Scientist: How does a binder grip a surface where exposed hydrocarbon lies among charged side chains and backbone groups that need hydrogen bonds? That is the problem posed by this site on ribosome-binding factor A from the Patescibacteria group.

The target sequence is: MPYRLAKTNELIKQELGKIIFREEEFGQGILLTILDVKSSVNLRDAAITISVLPSLKGEEVLKQLTARIGFLQHQLNKTLNMHPVPRIRFVLNNTKETSQNLDILLNKLKSEDVHD

The starting design, a 94-residue minibinder, is: DEDQIEVLNYILEQLAEYLAEYSRDGGSSRKPSSFDEYQVKSYIKALVSILREHGRYKRIAERFERALNTADPASEAFVKEMAKAIEDLLEELQ

In silico complex, binder last:
């Protein structure tokens, strides 16, 4: 049983990421990341945790995904070779990940580059 | 533009991590490549959309877009082109 649950979560993450990349547009400069998939033990439901950048666009992206959830579920059902396929829902990650280390990142990449 | 800087920082950090991981594994990891592939493509797509809003970065945006169209993010050619494009972008952002 643990093997089947872990495999299901991995497959959902893989296939849903592919579906969203091909089928959804969120606007200029918006990035969606699937952070985690947690299926219930009976495989009836799966919570899809997402992160959205910029964070101000989080509710807009969540609203779009929710409005299209029937379509996304249908696409997922077509690609997974299992029965039943868990019913997905999207959960927005409320933890902000702010990169305040642009200068540190730039200095790292400069020091690893040409003429160290 | 503060929002664009936030997105740029995150994407560049993730791409740098991807490149470092790729070099460490020698380019033949058996991780779920289809998800990693589309995540990398999503990073590049968002990056290009930001850069295209600014004419002075148009040539760099075209380089990232070309890398996206190479169709094999796991290839050595893709990784080398991506590393060069990131280096050039960071020099322009100076």
């Amino acid at each position: 049983m643990p093997y089947r649950l872990a495999k299901t979560n991995e497959l959902i993450k893989q296939e849903l990421g592919k579906i969203i990349f091909r089928e959804e547009e969120f606007g200029q400069g918006i990035l969606l990341t699937i952070l985690d998939v947690k299926s219930s033990v009976n495989l009836r439901d799966a919570a899809i945790t997402i992160s959205v950048l910029p964070s101000l666009k989080g509710e807009e992206v969540l609203k779009q995904l929710t409005a299209r959830i029937g379509f996304l579920q249908h696409q997922l059902n077509k690609t997974l070779n299992m029965h039943p396929v868990p019913r997905i829902r999207f959960v927005l990650n409320n933890t902000k990940e702010t990169s305040q280390n642009l200068d540190i990142l730039l200095n790292k990449l400069k020091s690893e580059d040409v003429h160290d | 533009d503060e929002d664009q800087i936030e997105v740029l920082n995150y994407i560049l950090e993730q791409l740098a991590e991807y490149l470092a991981e790729y070099s460490r594994d020698g380019g033949s990891s058996r991780k779920p490549s289809s998800f990693d592939e589309y995540q990398v493509k999503s990073y590049i797509k968002a990056l290009v959309s930001i850069l295209r809003e600014h004419g002075r970065y148009k040539r760099i945006a075209e380089r990232f877009e070309r890398a996206l169209n190479t169709a094999d993010p796991a290839s050595e050619a893709f990784v080398k082109e991506m590393a060069k494009a990131i280096e050039d972008l960071l020099e322009e952002l100076q």

Colleague: Its first helix lies against target Leu31, Leu53, Pro54 and Leu105, while its second covers target Phe21 and the loop around Gly29. All structures and outcomes here come from computation, with no experiment behind them. Each step mutates the incumbent, the best binder so far, and is judged against it.

Scientist: What comes of glutamate in place of Ile5, isoleucine in place of Pro32 and leucine in place of Lys41?

Colleague: The modelled interaction is about the same, so the starting design stays. Positions 5 and 32 have no lasting contact before or after, and Leu41 rests on target Phe21 as the lysine does.

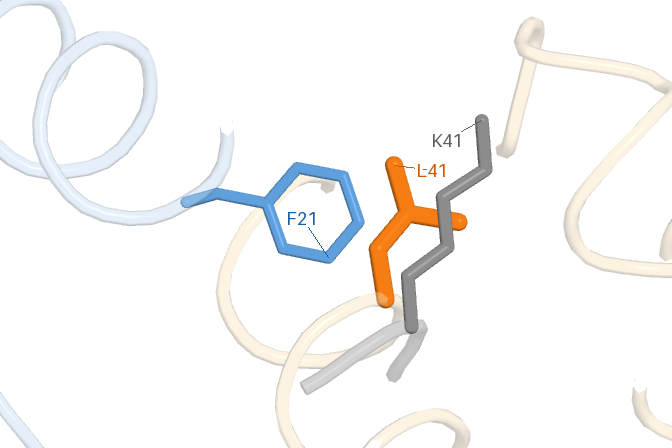
Leucine (orange) in place of binder Lys41 (gray), beside target Phe21 (blue). In every panel, a dashed line is a polar contact in that particular model; a bond that most other predictions lack is treated as absent in the text.

Scientist: And aspartate in place of Glu6, serine in place of Tyr38 and isoleucine in place of Lys45?

Colleague: A large predicted loss, and the binder cannot be placed reliably. In the incumbent, Tyr38 lies against target Lys18 and Phe21, and Lys45 forms a salt bridge with target Glu25. Removing both ring and charge plausibly hurts, though no mutation is isolated.

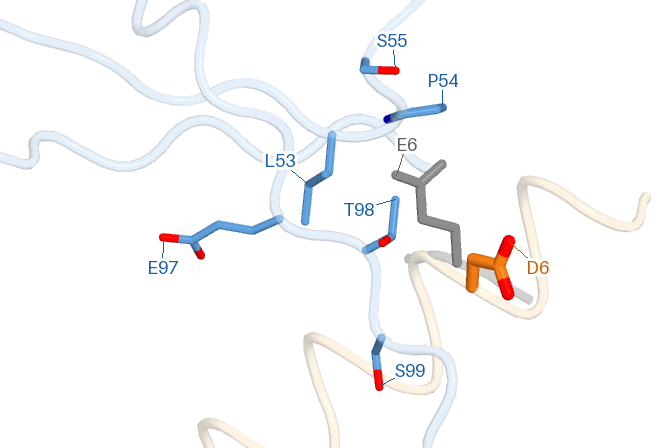
Aspartate in place of Glu6, overlaid on the earlier pose near target Leu53, Pro54 and Ser55.

Scientist: What about asparagine in place of Asp36 alone?

Colleague: The modelled interaction gets weaker. Asp36 sits in a loop without a steady target partner, and the variant's placement is uncertain, so contacts don't explain the cost of removing this charge.

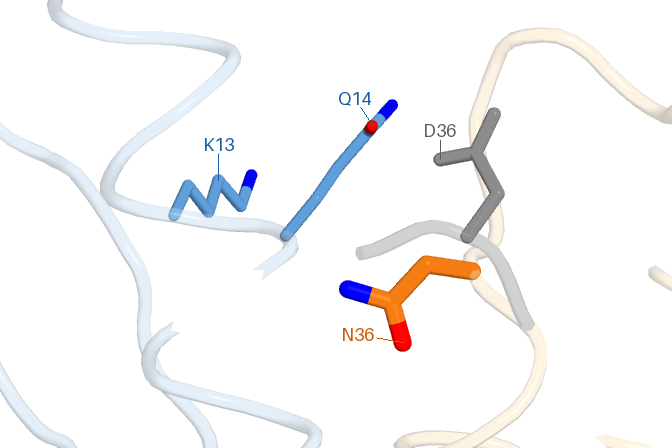
Asparagine in place of Asp36, near target Lys13 and Gln14.

Scientist: Suppose the step is methionine in place of Ile11, leucine in place of Glu13 and threonine in place of Glu87?

Colleague: The predicted interaction is much weaker, with no dependable pose. In the incumbent's first helix, Ile11 grazes target Leu31 and Glu13 lies on target Leu105. Disturbing that face may matter, but the blame can't be divided.

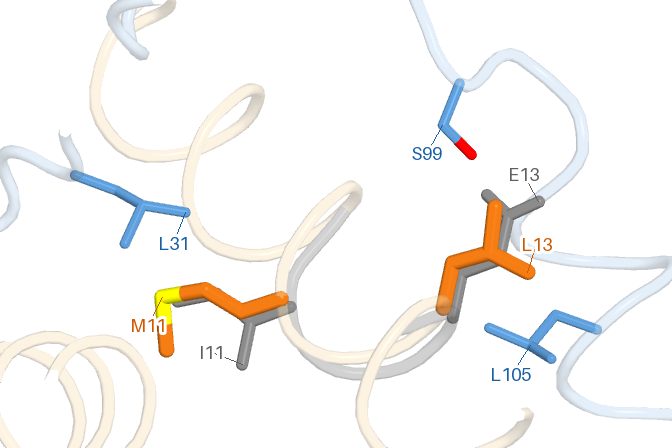
Leucine in place of Glu13 and methionine in place of Ile11, overlaid on the earlier pose by target Leu31, Ser99 and Leu105.

Scientist: How about tyrosine in place of Phe35, phenylalanine in place of Ser42 and asparagine in place of Glu87?

Colleague: Essentially no predicted change, so none is kept. Position 35 trades target Gln14 for Lys13 and Ile34, hydrogen bonding to the latter's backbone. Phe42 reaches target Gly17, Ile20, Phe21 and Leu32, where serine only skims the surface. Extra contacts need not add up to a gain.

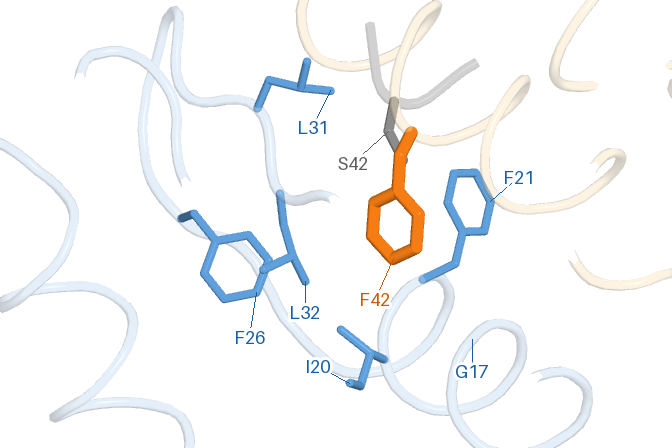
Phenylalanine in place of Ser42, with target Gly17, Ile20, Phe21 and Leu32.

Scientist: What follows from arginine in place of Ser23, asparagine in place of Asp36 and tryptophan in place of Tyr38?

Colleague: A predicted gain, and all three enter the incumbent. Trp38 keeps the tyrosine's contacts with target Lys18 and Phe21 and adds Gly17, where the lack of a side chain may leave room for a broader ring. Asn36 now meets target Gln14, while Arg23 has no steady partner. Tryptophan is a tempting explanation, since Asn36 alone loses, but it isn't tested separately.

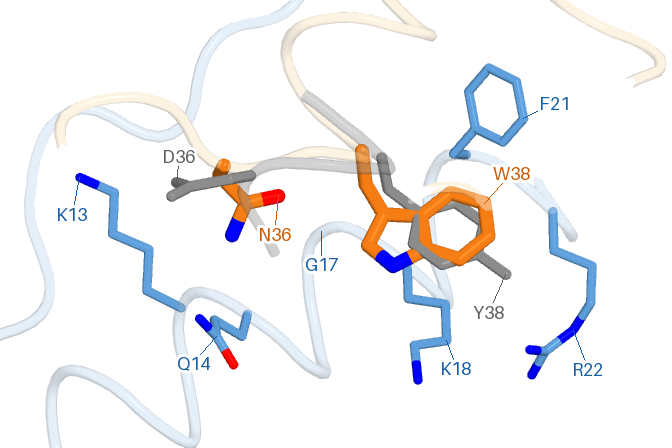
Tryptophan in place of Tyr38 and asparagine in place of Asp36, with target Gln14, Gly17, Lys18 and Phe21.

Scientist: And leucine in place of Lys41, now by itself?

Colleague: The modelled interaction gets stronger, and Leu41 is carried forward. Both side chains touch target Phe21, but leucine probably suits the ring by offering hydrocarbon without a charge. Binder Ile11 also settles onto target Leu31. The earlier neutral result involves different companions and a different incumbent.

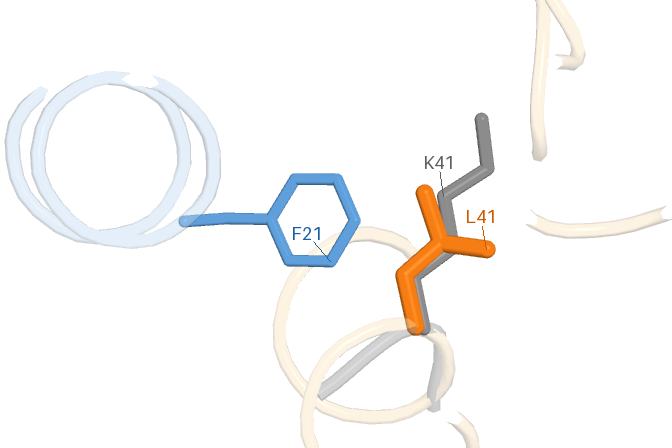
Leucine in place of Lys41 beside target Phe21, with the old binder overlaid on the new pose.

Scientist: What does valine in place of Leu41 do?

Colleague: It brings a large predicted loss and leaves the pose unresolved. Valine is shorter than leucine or lysine and less comfortable in a helix, so it may fail to reach target Phe21 or unsettle the binder's second helix.

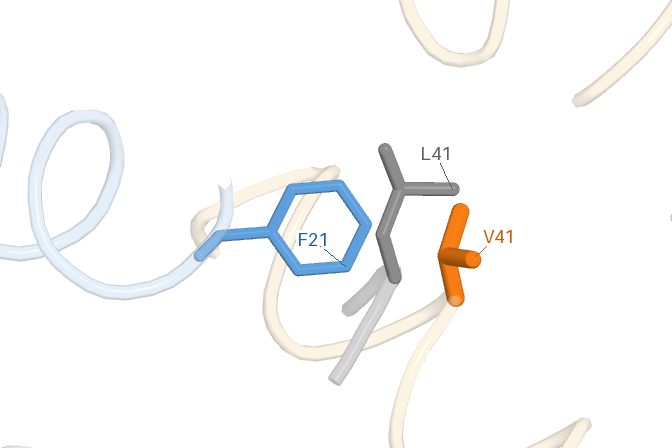
Valine in place of Leu41, with target Phe21.

Scientist: Asparagine in place of Ser42?

Colleague: The modelled interaction gets much weaker. Serine brushes target Phe21, Leu31 and Leu32. Asparagine hydrogen bonds to that Leu32's backbone, but binder Glu53 loses its hold on target Gln28. Perhaps accommodating the amide shifts the helix, costing more than the bond repays.

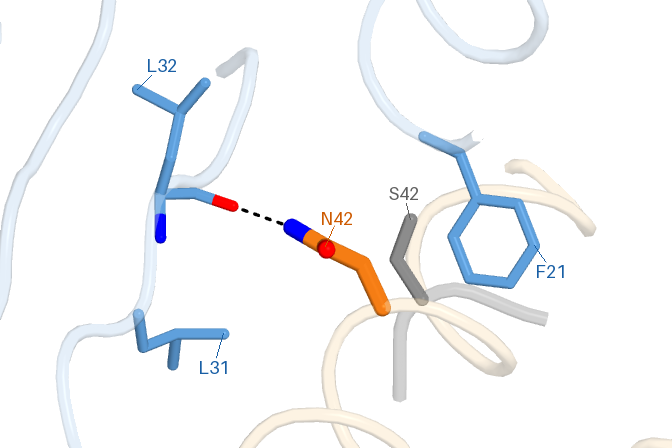
Asparagine in place of Ser42, among target Phe21, Leu31 and Leu32.

Scientist: And asparagine in place of Ser49?

Colleague: That gives a predicted loss. Ser49 fits against target Gln28 and hydrogen bonds to the backbone of target Gly29. Asparagine loses the bond and scarcely reaches that glutamine, suggesting that a short hydroxyl better fits this close approach to the loop.

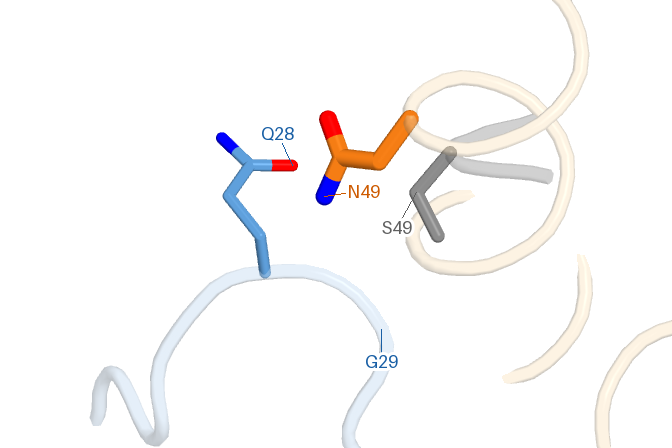
Asparagine in place of Ser49, beside target Gln28 and Gly29.

Scientist: What of valine in place of Ile5, tyrosine in place of Ser42 and phenylalanine in place of Leu68?

Colleague: Together they weaken the modelled interaction. Tyr42 hydrogen bonds to the target backbone at Gly17 and Phe21, but binder Trp38 loses that glycine, possibly through crowding. Positions 5 and 68 also let go of target Leu106 and Phe21, respectively, so several causes are possible.

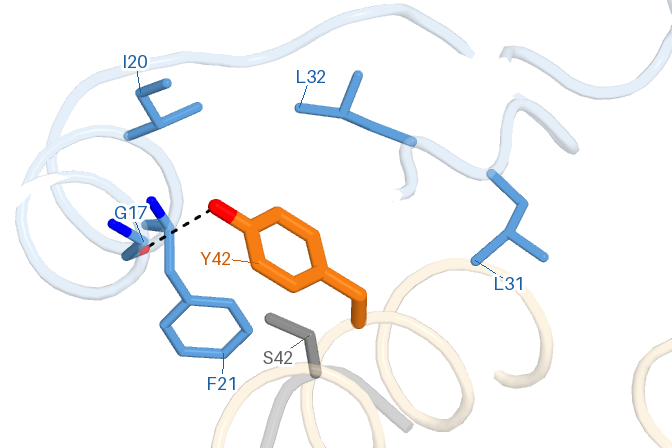
Tyrosine in place of Ser42, with target Gly17, Phe21 and Leu32.

Scientist: How does the design fare with valine in place of Asp3, phenylalanine in place of Val7 and tyrosine in place of Asn36?

Colleague: The predicted loss is large, and no trustworthy pose emerges. In the incumbent, Asp3 and Val7 both meet target Pro54, and Val7 also meets target Leu53. A phenyl ring may be too bulky there, although the other mutations could contribute.

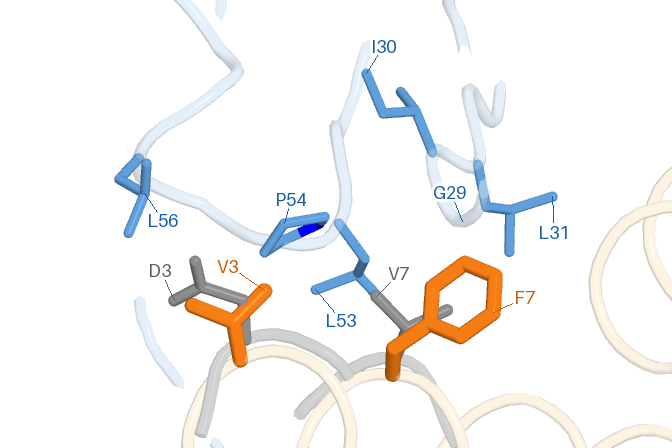
Phenylalanine in place of Val7 and valine in place of Asp3, near target Leu31, Leu53 and Pro54.

Scientist: Then arginine in place of Ile5, tyrosine in place of Trp38 and lysine in place of Leu41?

Colleague: The modelled interaction weakens. Tyr38 lacks tryptophan's contact with target Gly17, and Lys41 returns a charge beside target Phe21. That fits the earlier gains, but Arg5 also gives up target Leu106, so the reversions aren't isolated.

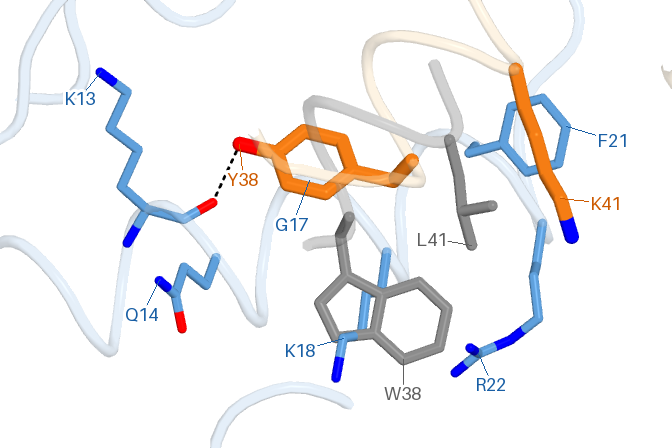
Tyrosine in place of Trp38 and lysine in place of Leu41, with target Gly17, Lys18 and Phe21.

Scientist: What happens with valine in place of Ala46?

Colleague: The prediction stays about level, and the incumbent keeps alanine. Valine retains target Leu31 and adds Gly29, while binder Ser49 slips off target Gln28, perhaps an even trade.

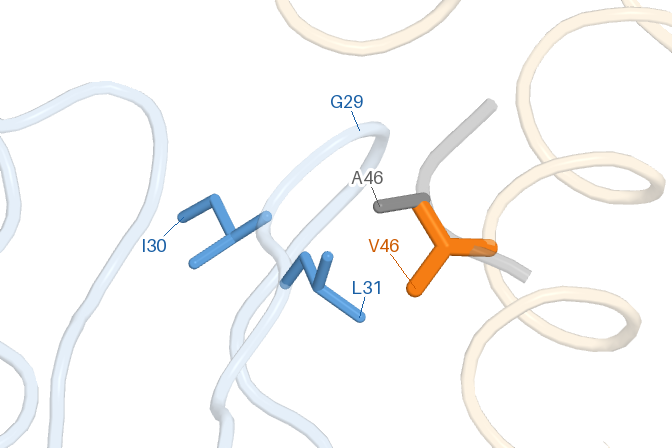
Valine in place of Ala46, beside target Gly29, Ile30 and Leu31.

Scientist: And isoleucine in place of Ala16, leucine in place of Glu17 and valine in place of Ala46?

Colleague: The modelled interaction gets stronger, making this the incumbent. Ile16 reaches target Leu105 and Leu106, where alanine has no stable contact, and Val46 spans target Gly29, Ile30 and Leu31. Position 17 still has no steady partner. Since Val46 alone is neutral, the first-helix mutations seem necessary, plausibly because isoleucine buries hydrocarbon against those leucines.

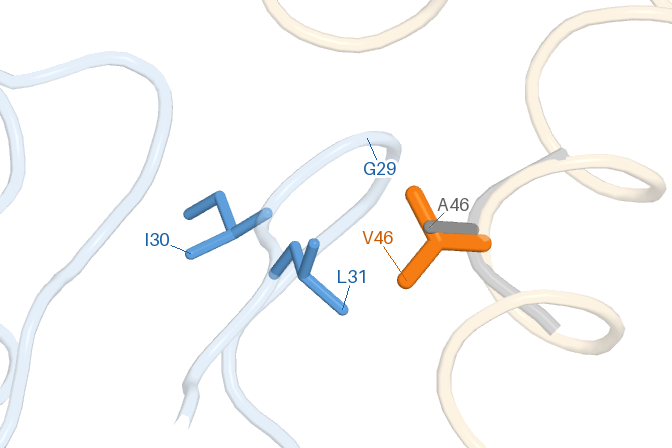
Valine in place of Ala46 by target Gly29, Ile30 and Leu31, with the old binder overlaid on the new pose.

Scientist: What about glutamine in place of Glu13, isoleucine in place of Asn36 and alanine in place of Gln39?

Colleague: A large loss is predicted. Each mutation removes a hydrogen bond: from Glu13 to the target's Gln100 backbone, from Asn36 to target Gln14, and from Gln39 to the target's Leu32 backbone. Binder Glu37 loses its bond to target Gln14 too. These polar links probably matter collectively, though their shares are unknown.

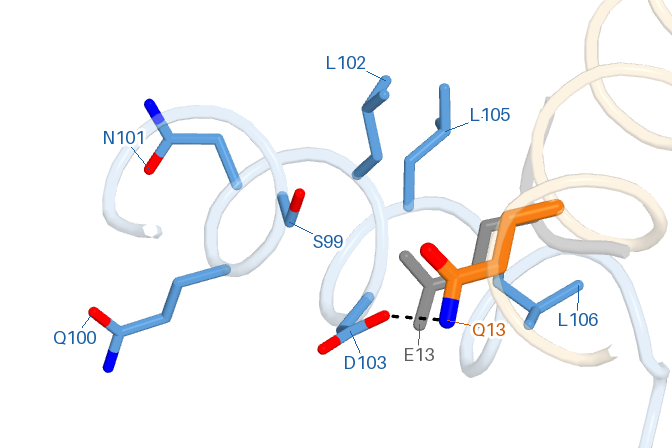
Glutamine in place of Glu13, near target Ser99, Gln100, Leu102 and Leu105.

Scientist: Isoleucine in place of Val7?

Colleague: The predicted interaction gets weaker. Either residue lies on target Leu53 and Pro54, but binder Lys45, Ser49 and Ile50 lose contacts with target Phe21, Gln28 and Gly29, respectively. The extra carbon may tilt the binder enough to loosen its second helix.

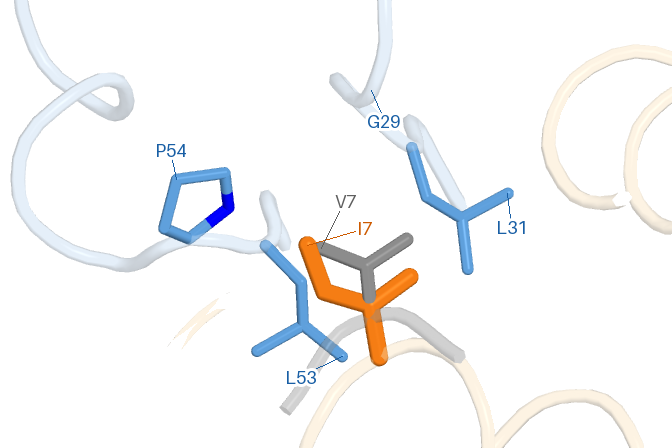
Isoleucine in place of Val7, with target Leu53 and Pro54.

Scientist: Where does a step with methionine in place of Leu12, serine in place of Val46 and leucine in place of Glu53 lead?

Colleague: To a much weaker modelled interaction. Met12 keeps target Leu102. Ser46 gains a backbone hydrogen bond to target Gly29 but covers less of that loop, and Leu53 touches target Gln28 without glutamate's hydrogen bond. Exchanging polar and nonpolar roles here seems unfavorable, though neither swap is tested alone.

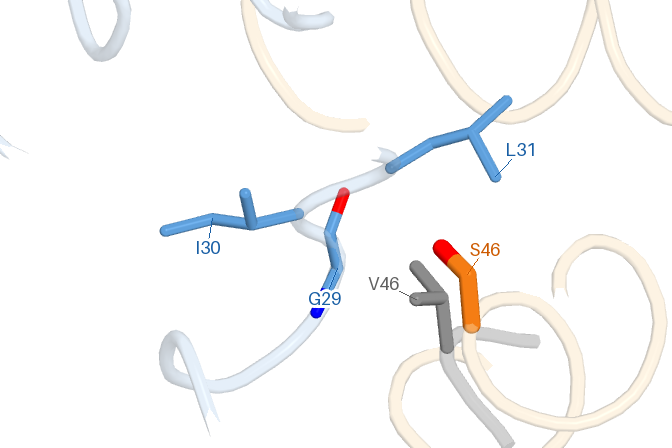
Serine in place of Val46, beside target Gly29, Ile30 and Leu31.

Scientist: And valine in place of Ala20, aspartate in place of Glu37 and valine in place of Ser42?

Colleague: The modelled interaction weakens sharply. Val20 gains target Lys108 and Leu109, and Val42 leans on target Phe21. However, the shorter Asp37 no longer hydrogen bonds to target Gln14, nor does binder Asn36, and Trp38 leaves target Gly17. The added packing apparently cannot compensate.

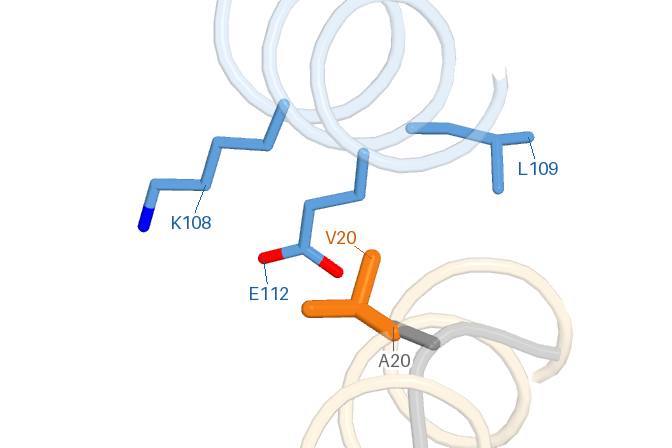
Valine in place of Ala20, near target Lys108, Leu109 and Glu112.

Scientist: Which design comes out best overall?

Colleague: The incumbent carrying Ile16, Leu17, Arg23, Asn36, Trp38, Leu41 and Val46. It shows a large predicted gain over the start, with moderate confidence in the modelled interface.

Its sequence is: DEDQIEVLNYILEQLILYLAEYRRDGGSSRKPSSFNEWQVLSYIKVLVSILREHGRYKRIAERFERALNTADPASEAFVKEMAKAIEDLLEELQ

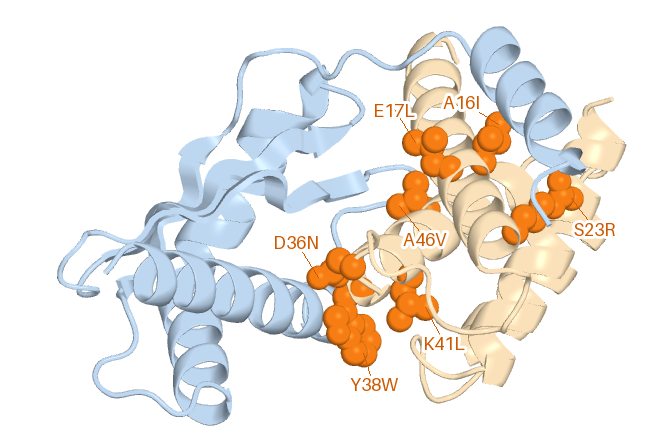
The whole final complex, with the target pale blue, the binder pale orange and side chains that differ from the start as orange spheres.

Scientist: So what does this target want from a binder?

Colleague: The predictions favor closely sized nonpolar side chains on two helices. On the second, that means a broad aromatic at 38 over target Gly17, Lys18 and Phe21, leucine at 41 against that same phenylalanine, and a small nonpolar residue at 46 by target Leu31. On the first, they favor valine at 7 against target Leu53 and Pro54, and probably a larger hydrophobic residue at 16 for target Leu105 and Leu106.

They also favor keeping the surrounding hydrogen bonds, most directly from serine at 49 to target Gly29. Combined mutations suggest the same for binder Glu13 and Gln39 with the target backbone, Asn36 and Glu37 with target Gln14, and Glu53 with target Gln28. The single mutations to avoid in this setting are valine at 41, isoleucine at 7 and asparagine at 42 or 49. No step that enlarges Ser42 gives a predicted gain, and new contacts tend not to pay when established hydrogen bonds are lost.